# Side chains at the interface of a minibinder and a DUF4928 protein

Our target was a DUF4928 domain-containing protein from Pseudomonadota. Its site was a mostly helical surface, with strands and loops contributing, where aromatic and aliphatic side chains lay among polar and charged ones.

Here is the target sequence: MRIYMIDRNIVSKISSDFKNCRSEDKNLIKSLDTKGSAISLLLANIEGRLGAPQDMGQASFGMLAEGEMVKGFFKKARVDTDFFEVFNNLASWGITSHQSDSFLKHSEVVAYLQDTLHQPRSLAQAKEIREDIFNFVSNRGLEIGHPIVLCGLATLYGNQNARGVLKPKEPKENDLKRDARIYNALADLMVIVNLSELIDGSRRTGMNMKIHFETIDRPLRGFIREFGLLGVARSRLALVNDSTITLGFNMSLFPKLIGAEAEEFMKWINTKKRQT

And here is the starting design, a 72-residue minibinder: EERKERLEKRAENLYADLYFYLAVLAQLFLEFKDNDGDDEYLKELEKQFDELVEMLLETKKQIQETRKEIAQ

A model of the two together, with the target as the first chain:
Amino acid sequence: MRIYMIDRNIVSKISSDFKNCRSEDKNLIKSLDTKGSAISLLLANIEGRLGAPQDMGQASFGMLAEGEMVKGFFKKARVDTDFFEVFNNLASWGITSHQSDSFLKHSEVVAYLQDTLHQPRSLAQAKEIREDIFNFVSNRGLEIGHPIVLCGLATLYGNQNARGVLKPKEPKENDLKRDARIYNALADLMVIVNLSELIDGSRRTGMNMKIHFETIDRPLRGFIREFGLLGVARSRLALVNDSTITLGFNMSLFPKLIGAEAEEFMKWINTKKRQT
Amino acid sequence: EERKERLEKRAENLYADLYFYLAVLAQLFLEFKDNDGDDEYLKELEKQFDELVEMLLETKKQIQETRKEIAQ
Repeated sequence: MRIYMIDRNIVSKISSDFKNCRSEDKNLIKSLDTKGSAISLLLANIEGRLGAPQDMGQASFGMLAEGEMVKGFFKKARVDTDFFEVFNNLASWGITSHQSDSFLKHSEVVAYLQDTLHQPRSLAQAKEIREDIFNFVSNRGLEIGHPIVLCGLATLYGNQNARGVLKPKEPKENDLKRDARIYNALADLMVIVNLSELIDGSRRTGMNMKIHFETIDRPLRGFIREFGLLGVARSRLALVNDSTITLGFNMSLFPKLIGAEAEEFMKWINTKKRQT
Repeated sequence: EERKERLEKRAENLYADLYFYLAVLAQLFLEFKDNDGDDEYLKELEKQFDELVEMLLETKKQIQETRKEIAQ
């Protein structure tokens, strides 16, 4: 079973502005329309179109409105829009049920990383800043290996794809777009978490789902390729109900780290993983 | 404190299950609608769909219970 999870930006282009998108993006989106393809809107529906958390009614409306446009766009490929129409109440409840205190804490971490990482840092400065990052994220329940944190560390060490996903910016008074910038970065990073969990779920259940993610966002596409999405089996025991996504990464995620500096960093990160 | 952190991680795992069940249900529904298969295949698809709906509803129950425990 091969499934193409399409990004929010693809759904947005199909729904409102396809004629005006770049030729490369048009070609990518059109290439998805092949017989035998299954296209899913699940991840795009989870993010929504508001640049902010959506309530159940907003999610319900967005699924229906955009679903009609996507259904009309794809001529050969099968799309899961009818499920989100027929089971709209179940789906809108399900995708908005993630409104927990963890969203607030994750947003605070993204905001901190955007504020802290807007300018380049020397290797010496980076060593100090990574300790501050670790302390900040640990106080908010994030492990050093979480995709949000790794995106920040990758940005710190010169990864341009990670920087493009994080969207760091110098703090300014009266930044009217700050909340949307935080939400959009968080939503992109949560695609990595959600994809890893879907892949893990398919493996654990033996369903042999081949899950692909398609986006026209170049930094996000590049960052996901560098990450290596490996799902980890989760414990279902109440006292040990703490699963972690095992993230396979290579040192290309951290371009400024070579030789002895890379070896030192790997010791540091492994030490911090054991502390959490 | 540590109990609350463990309960929050449990909730995150349950949300991941919820998204997985939605993904699979969406695909089974698509397969059911476009199916050229025989009656035995359709019956198996319907059985799988119904079982996954039950799993999703149990996950919903566990999310609600976990949220209550966190609020305590």

The binder's first helix supplied most of the starting contacts, and its second helix added the rest. Each variant was made from the running best and compared with it. Keep in mind that the structures, and the effect of every mutation, were computed rather than measured.

## 1. L25→F

We began with L25→F, and the predicted loss was large. On the first helix, L25 had rested against the target's F83. With phenylalanine there, the binder could not be placed reliably, so we had no new contacts to read. Perhaps the ring was too bulky for the space. The starting design remained the running best.

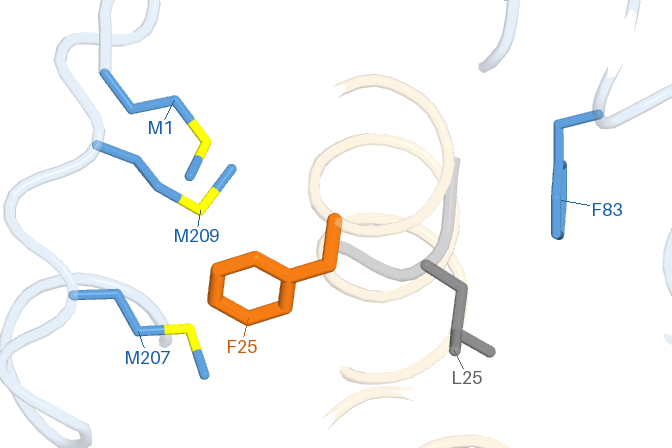
L25→F, laid onto the earlier pose near target F83 and M207, with the old side chain gray, the new one orange and target residues blue. In every panel, a dashed line is a polar contact in that particular model; the description keeps to bonds found in a majority of the models.

## 2. L18→V and L30→Y

Together, L18→V and L30→Y left the modelled interaction about the same. Valine, though smaller, still reached the target's W93 and G94, while tyrosine kept target R78 but let go of V79. The binder's D34 also lost its salt bridge to R78, at no evident net cost. Neither mutation was kept.

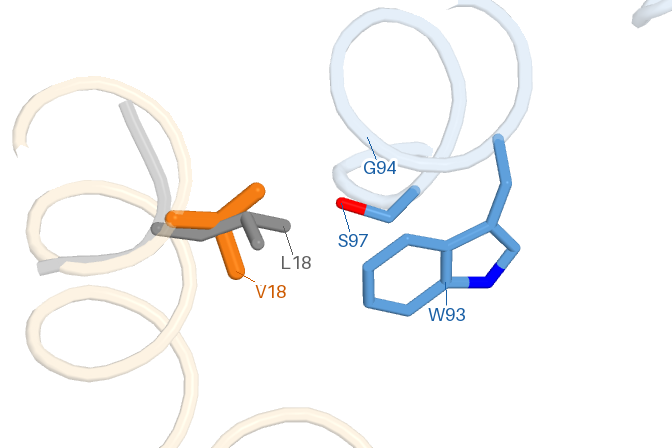
L18→V beside target W93, G94 and S97.

## 3. L52→W

L52→W, on the second helix, brought a predicted gain. Leucine had touched the target's M207, and tryptophan reached T205 as well, although binder F20 gave up its own contact with M207. The broad indole ring probably covered this patch more fully. This variant became the running best.

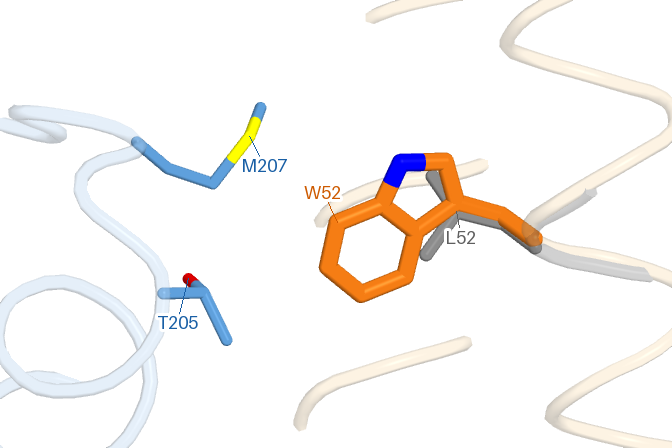
L52→W with target T205 and M207.

## 4. E12→K and Y19→K

With E12→K and Y19→K, the prediction held level. Y19 had lain against target I46, I95 and N194. Lysine kept I46, hydrogen-bonded to N194 and formed a salt bridge with E197. Binder K12 met target N241, but the bridge from binder E8 to target K105 disappeared. These exchanges may have cancelled out, and the pair was set aside.

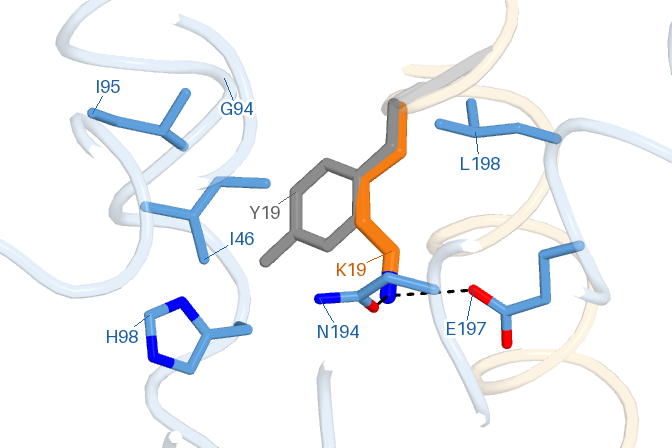
Y19→K among target I46, I95, N194 and E197.

## 5. F20→S

F20→S made the modelled interaction much weaker. From the middle of the first helix, the phenyl ring had spread across target L198, G201, S202 and T205, whereas serine only grazed that helix. A glycine leaves a hollow on a helix surface, and filling this one probably required a large side chain. F20 stayed.

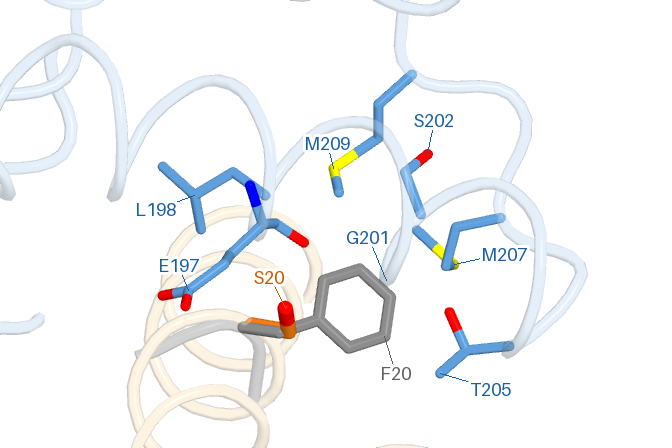
F20→S facing target L198, G201, S202 and T205.

## 6. K60→M

K60→M made no appreciable difference to the prediction. On the second helix, lysine already leaned on target W93. Methionine added target L90, and binder Q64 also reached W93. The hydrocarbon portion of lysine may have been doing the job well enough, and the mutation was not retained.

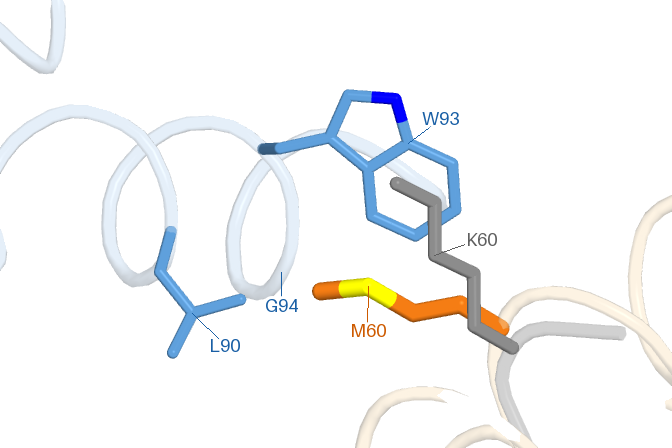
K60→M near target L90, W93 and G94.

## 7. Y19→I and F29→Q

Next came Y19→I with F29→Q, giving neither a predicted gain nor a loss. Isoleucine held only target I46. F29 had touched target D82, F83, V86 and F87, while glutamine kept just F83 and hydrogen-bonded to its backbone. The contacts did not readily explain why removing both rings cost so little. The running best was unchanged.

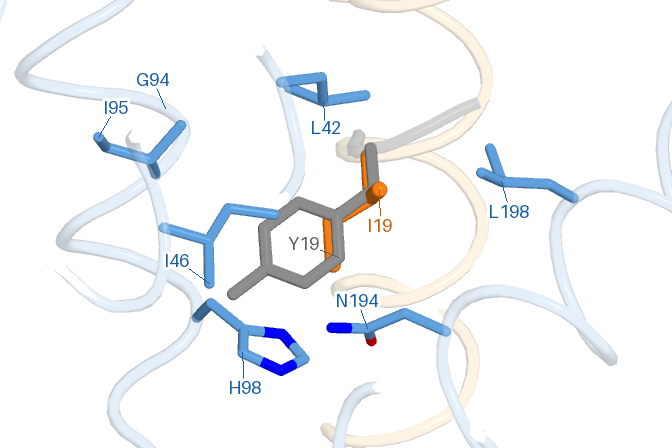
Y19→I amid target I46, I95, H98 and N194.

## 8. F32→I and V53→M

The modelled interaction got stronger with F32→I and V53→M. Position 32 had no consistent target contact before or after. At position 53, on the second helix, valine had also lacked one, but the longer methionine reached target F87 and L90. That hydrophobic contact was a plausible cause, although neither mutation was tried alone. Both joined the running best.

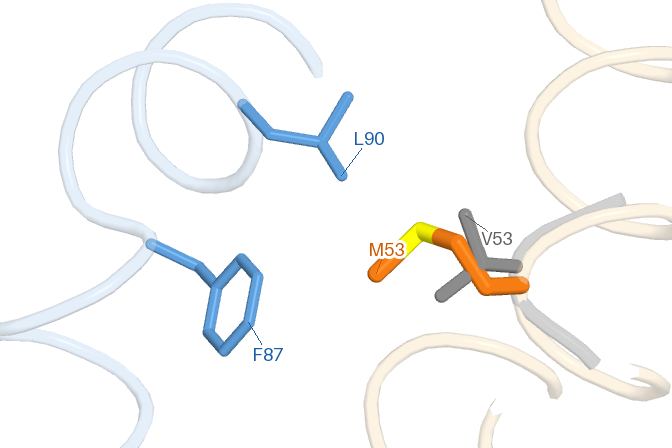
V53→M alongside target F87 and L90.

## 9. L18→H and F20→A

Combining L18→H with F20→A produced a predicted loss. Histidine kept target W93 but lost G94, and alanine retained only G201 from the patch F20 had covered. Binder W52 also parted from target M207. Given the serine result, the missing ring at position 20 was the likelier culprit, though the more polar histidine may have contributed. Both were dropped.

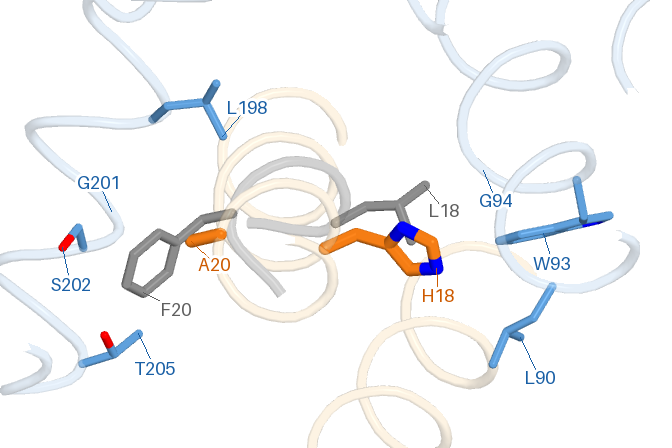
F20→A and L18→H with target W93, G94, L198, G201 and T205.

## 10. F29→Y and K68→E

After F29→Y and K68→E, the modelled interaction was much as before. Tyrosine met the same target residues as phenylalanine, D82, F83, V86 and F87, so its hydroxyl seemed to be accommodated. Position 68, near the binder's end, had no lasting target contact with either charge. Neither mutation went forward.

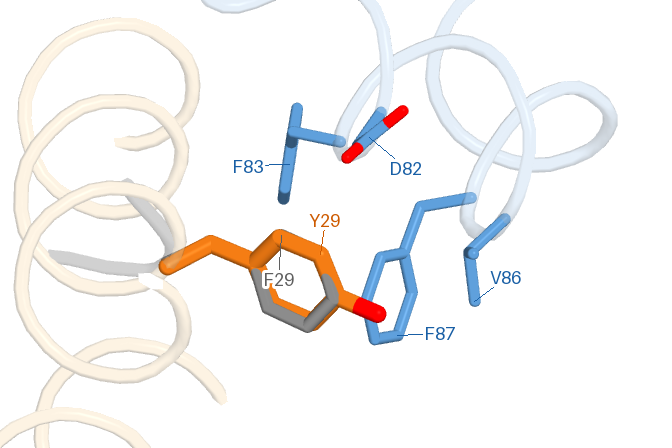
F29→Y against target D82, F83, V86 and F87.

## 11. E5→K

E5→K was neutral in the prediction. Near the start of the first helix, neither glutamate nor lysine engaged the target consistently, which probably explained why reversing the charge mattered so little. The running best stood.

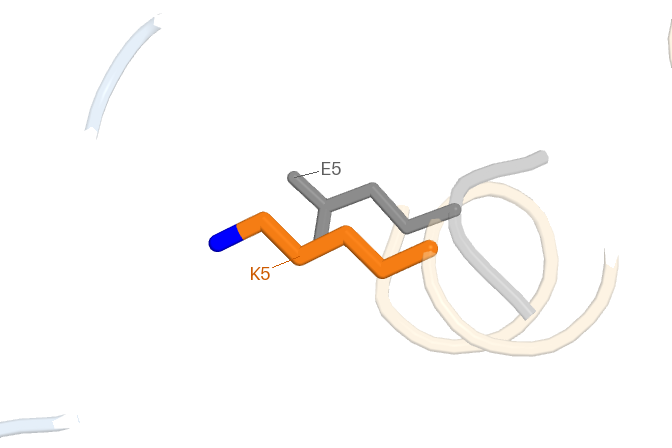
E5→K, with no target residue close enough to be drawn.

## 12. D34→E and R67→L

Predicted binding scarcely moved with D34→E and R67→L. Glutamate preserved the negative charge and, with it, the salt bridge to target R78. Late in the second helix, R67 had only brushed target S97, Q99 and S100, so there was apparently little to lose when leucine made no stable contact. We left this pair behind.

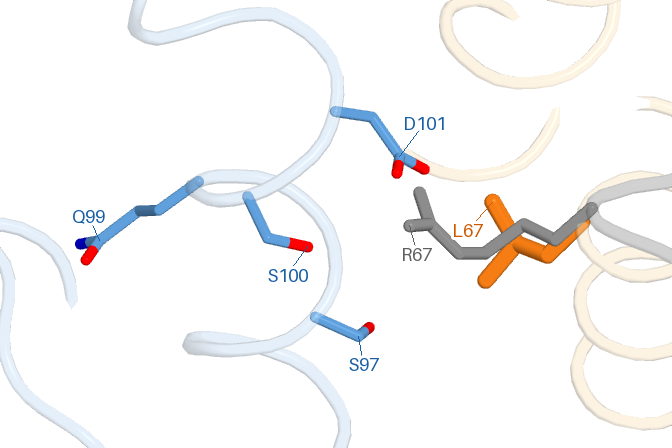
R67→L near target S97, Q99, S100 and D101.

## 13. E5→K and L18→F

Pairing E5→K with L18→F gave a predicted gain. Phenylalanine kept leucine's contacts with target W93 and G94 and extended to L90, while K5 merely skimmed target S138. Elsewhere, binder L57 met L90, binder Q64 met W93, and binder E12 hydrogen-bonded to target H98.

Because E5→K alone had been neutral on the same design, L18→F was the likely source, perhaps because its ring filled the space beside W93 more completely. Both mutations entered the running best.

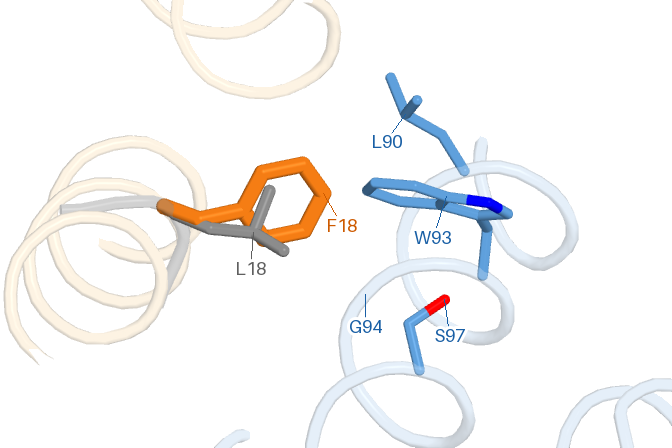
L18→F beside target L90, W93, G94 and S97.

## 14. A23→Y and L30→E

A23→Y and L30→E yielded no clear predicted change. Alanine had hardly reached the target, whereas tyrosine contacted its I3, M5, L198, M209 and I211. Glutamate kept leucine's contact with target R78, added V79 and D80, and hydrogen-bonded to the backbone of D82 and F83. However, it also sat near D82's negative charge, and binder Q27 lost target M1 and I3. Those costs may have offset the additions, and neither mutation was adopted.

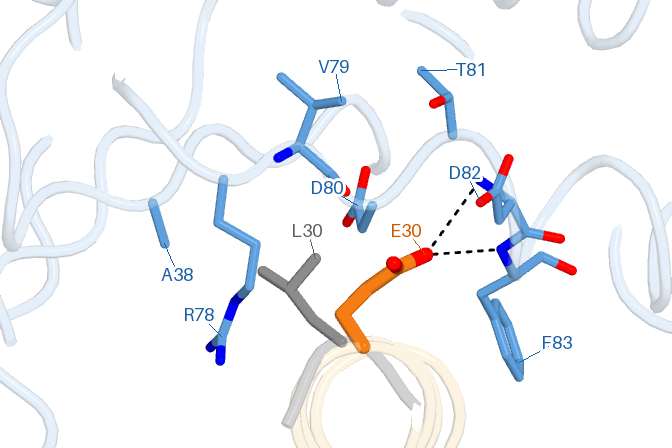
L30→E along the target stretch from R78 to F83.

## 15. E12→I and Q27→I

The variant carrying E12→I and Q27→I roughly matched the running best in modelled strength. I12 gave up the hydrogen bond to target H98, while I27 touched target M1 and I3 just as glutamine had. Neither polar group appeared essential, but the pair was not taken forward.

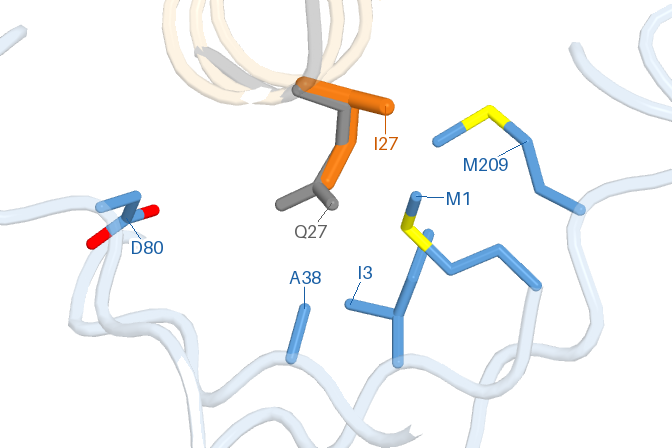
Q27→I near target M1, I3 and M209.

## 16. Q27→Y

With Q27→Y, the modelled interaction stayed about level. Tyrosine kept target M1 and exchanged I3 for M207 and M209, apparently trading one hydrophobic surface for a comparable one. Q27 remained.

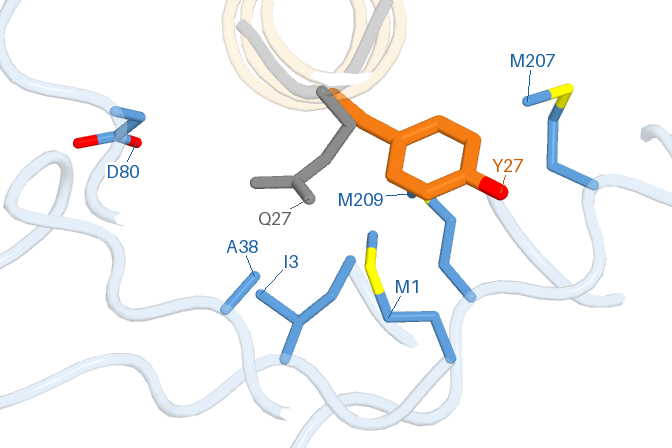
Q27→Y among target M1, I3, M207 and M209.

## The overall best design and what this target wants

Variant 13 was the overall best. It carried E5→K, L18→F, F32→I, L52→W and V53→M, which together gave a large predicted gain over the start.

Here is its sequence: EERKKRLEKRAENLYADFYFYLAVLAQLFLEIKDNDGDDEYLKELEKQFDEWMEMLLETKKQIQETRKEIAQ

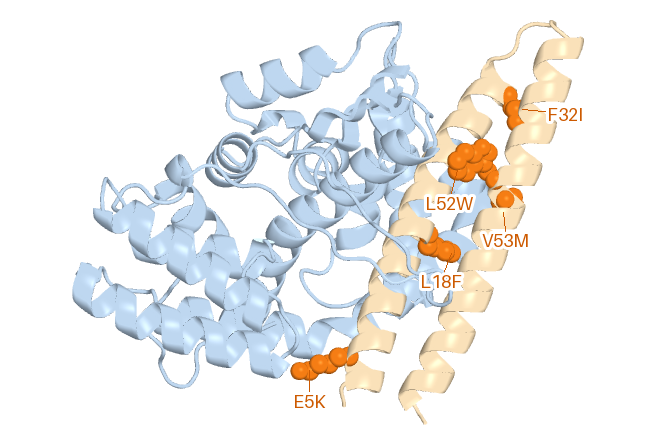
The final complex, with the target pale blue, the binder pale orange and side chains that differ from the start as orange spheres.

So what should we take away? The predictions favored large hydrophobic side chains on two target patches. On one, binder F20 covered the surface around target G201, with binder W52 nearby against T205 and M207. On the other, binder F18 and M53 spanned target F87, L90 and W93. The evidence was most direct for F20 and W52, good for F18, and less certain for M53, which arrived with I32.

Around this core, binder E8, D17, K33 and D34 formed salt bridges with target K105, R204, D82 and R78, respectively, though their individual worth was not isolated. Binder positions 12, 19, 27, 29, 30 and 60 accepted quite different side chains, mostly in paired mutations, and extra contacts did not guarantee a predicted gain.

The predictions argued against shrinking position 20 or putting phenylalanine at 25. They favored keeping leucine at 25, with aromatic rings at 18, 20 and 52 and, probably, a long nonpolar side chain at 53.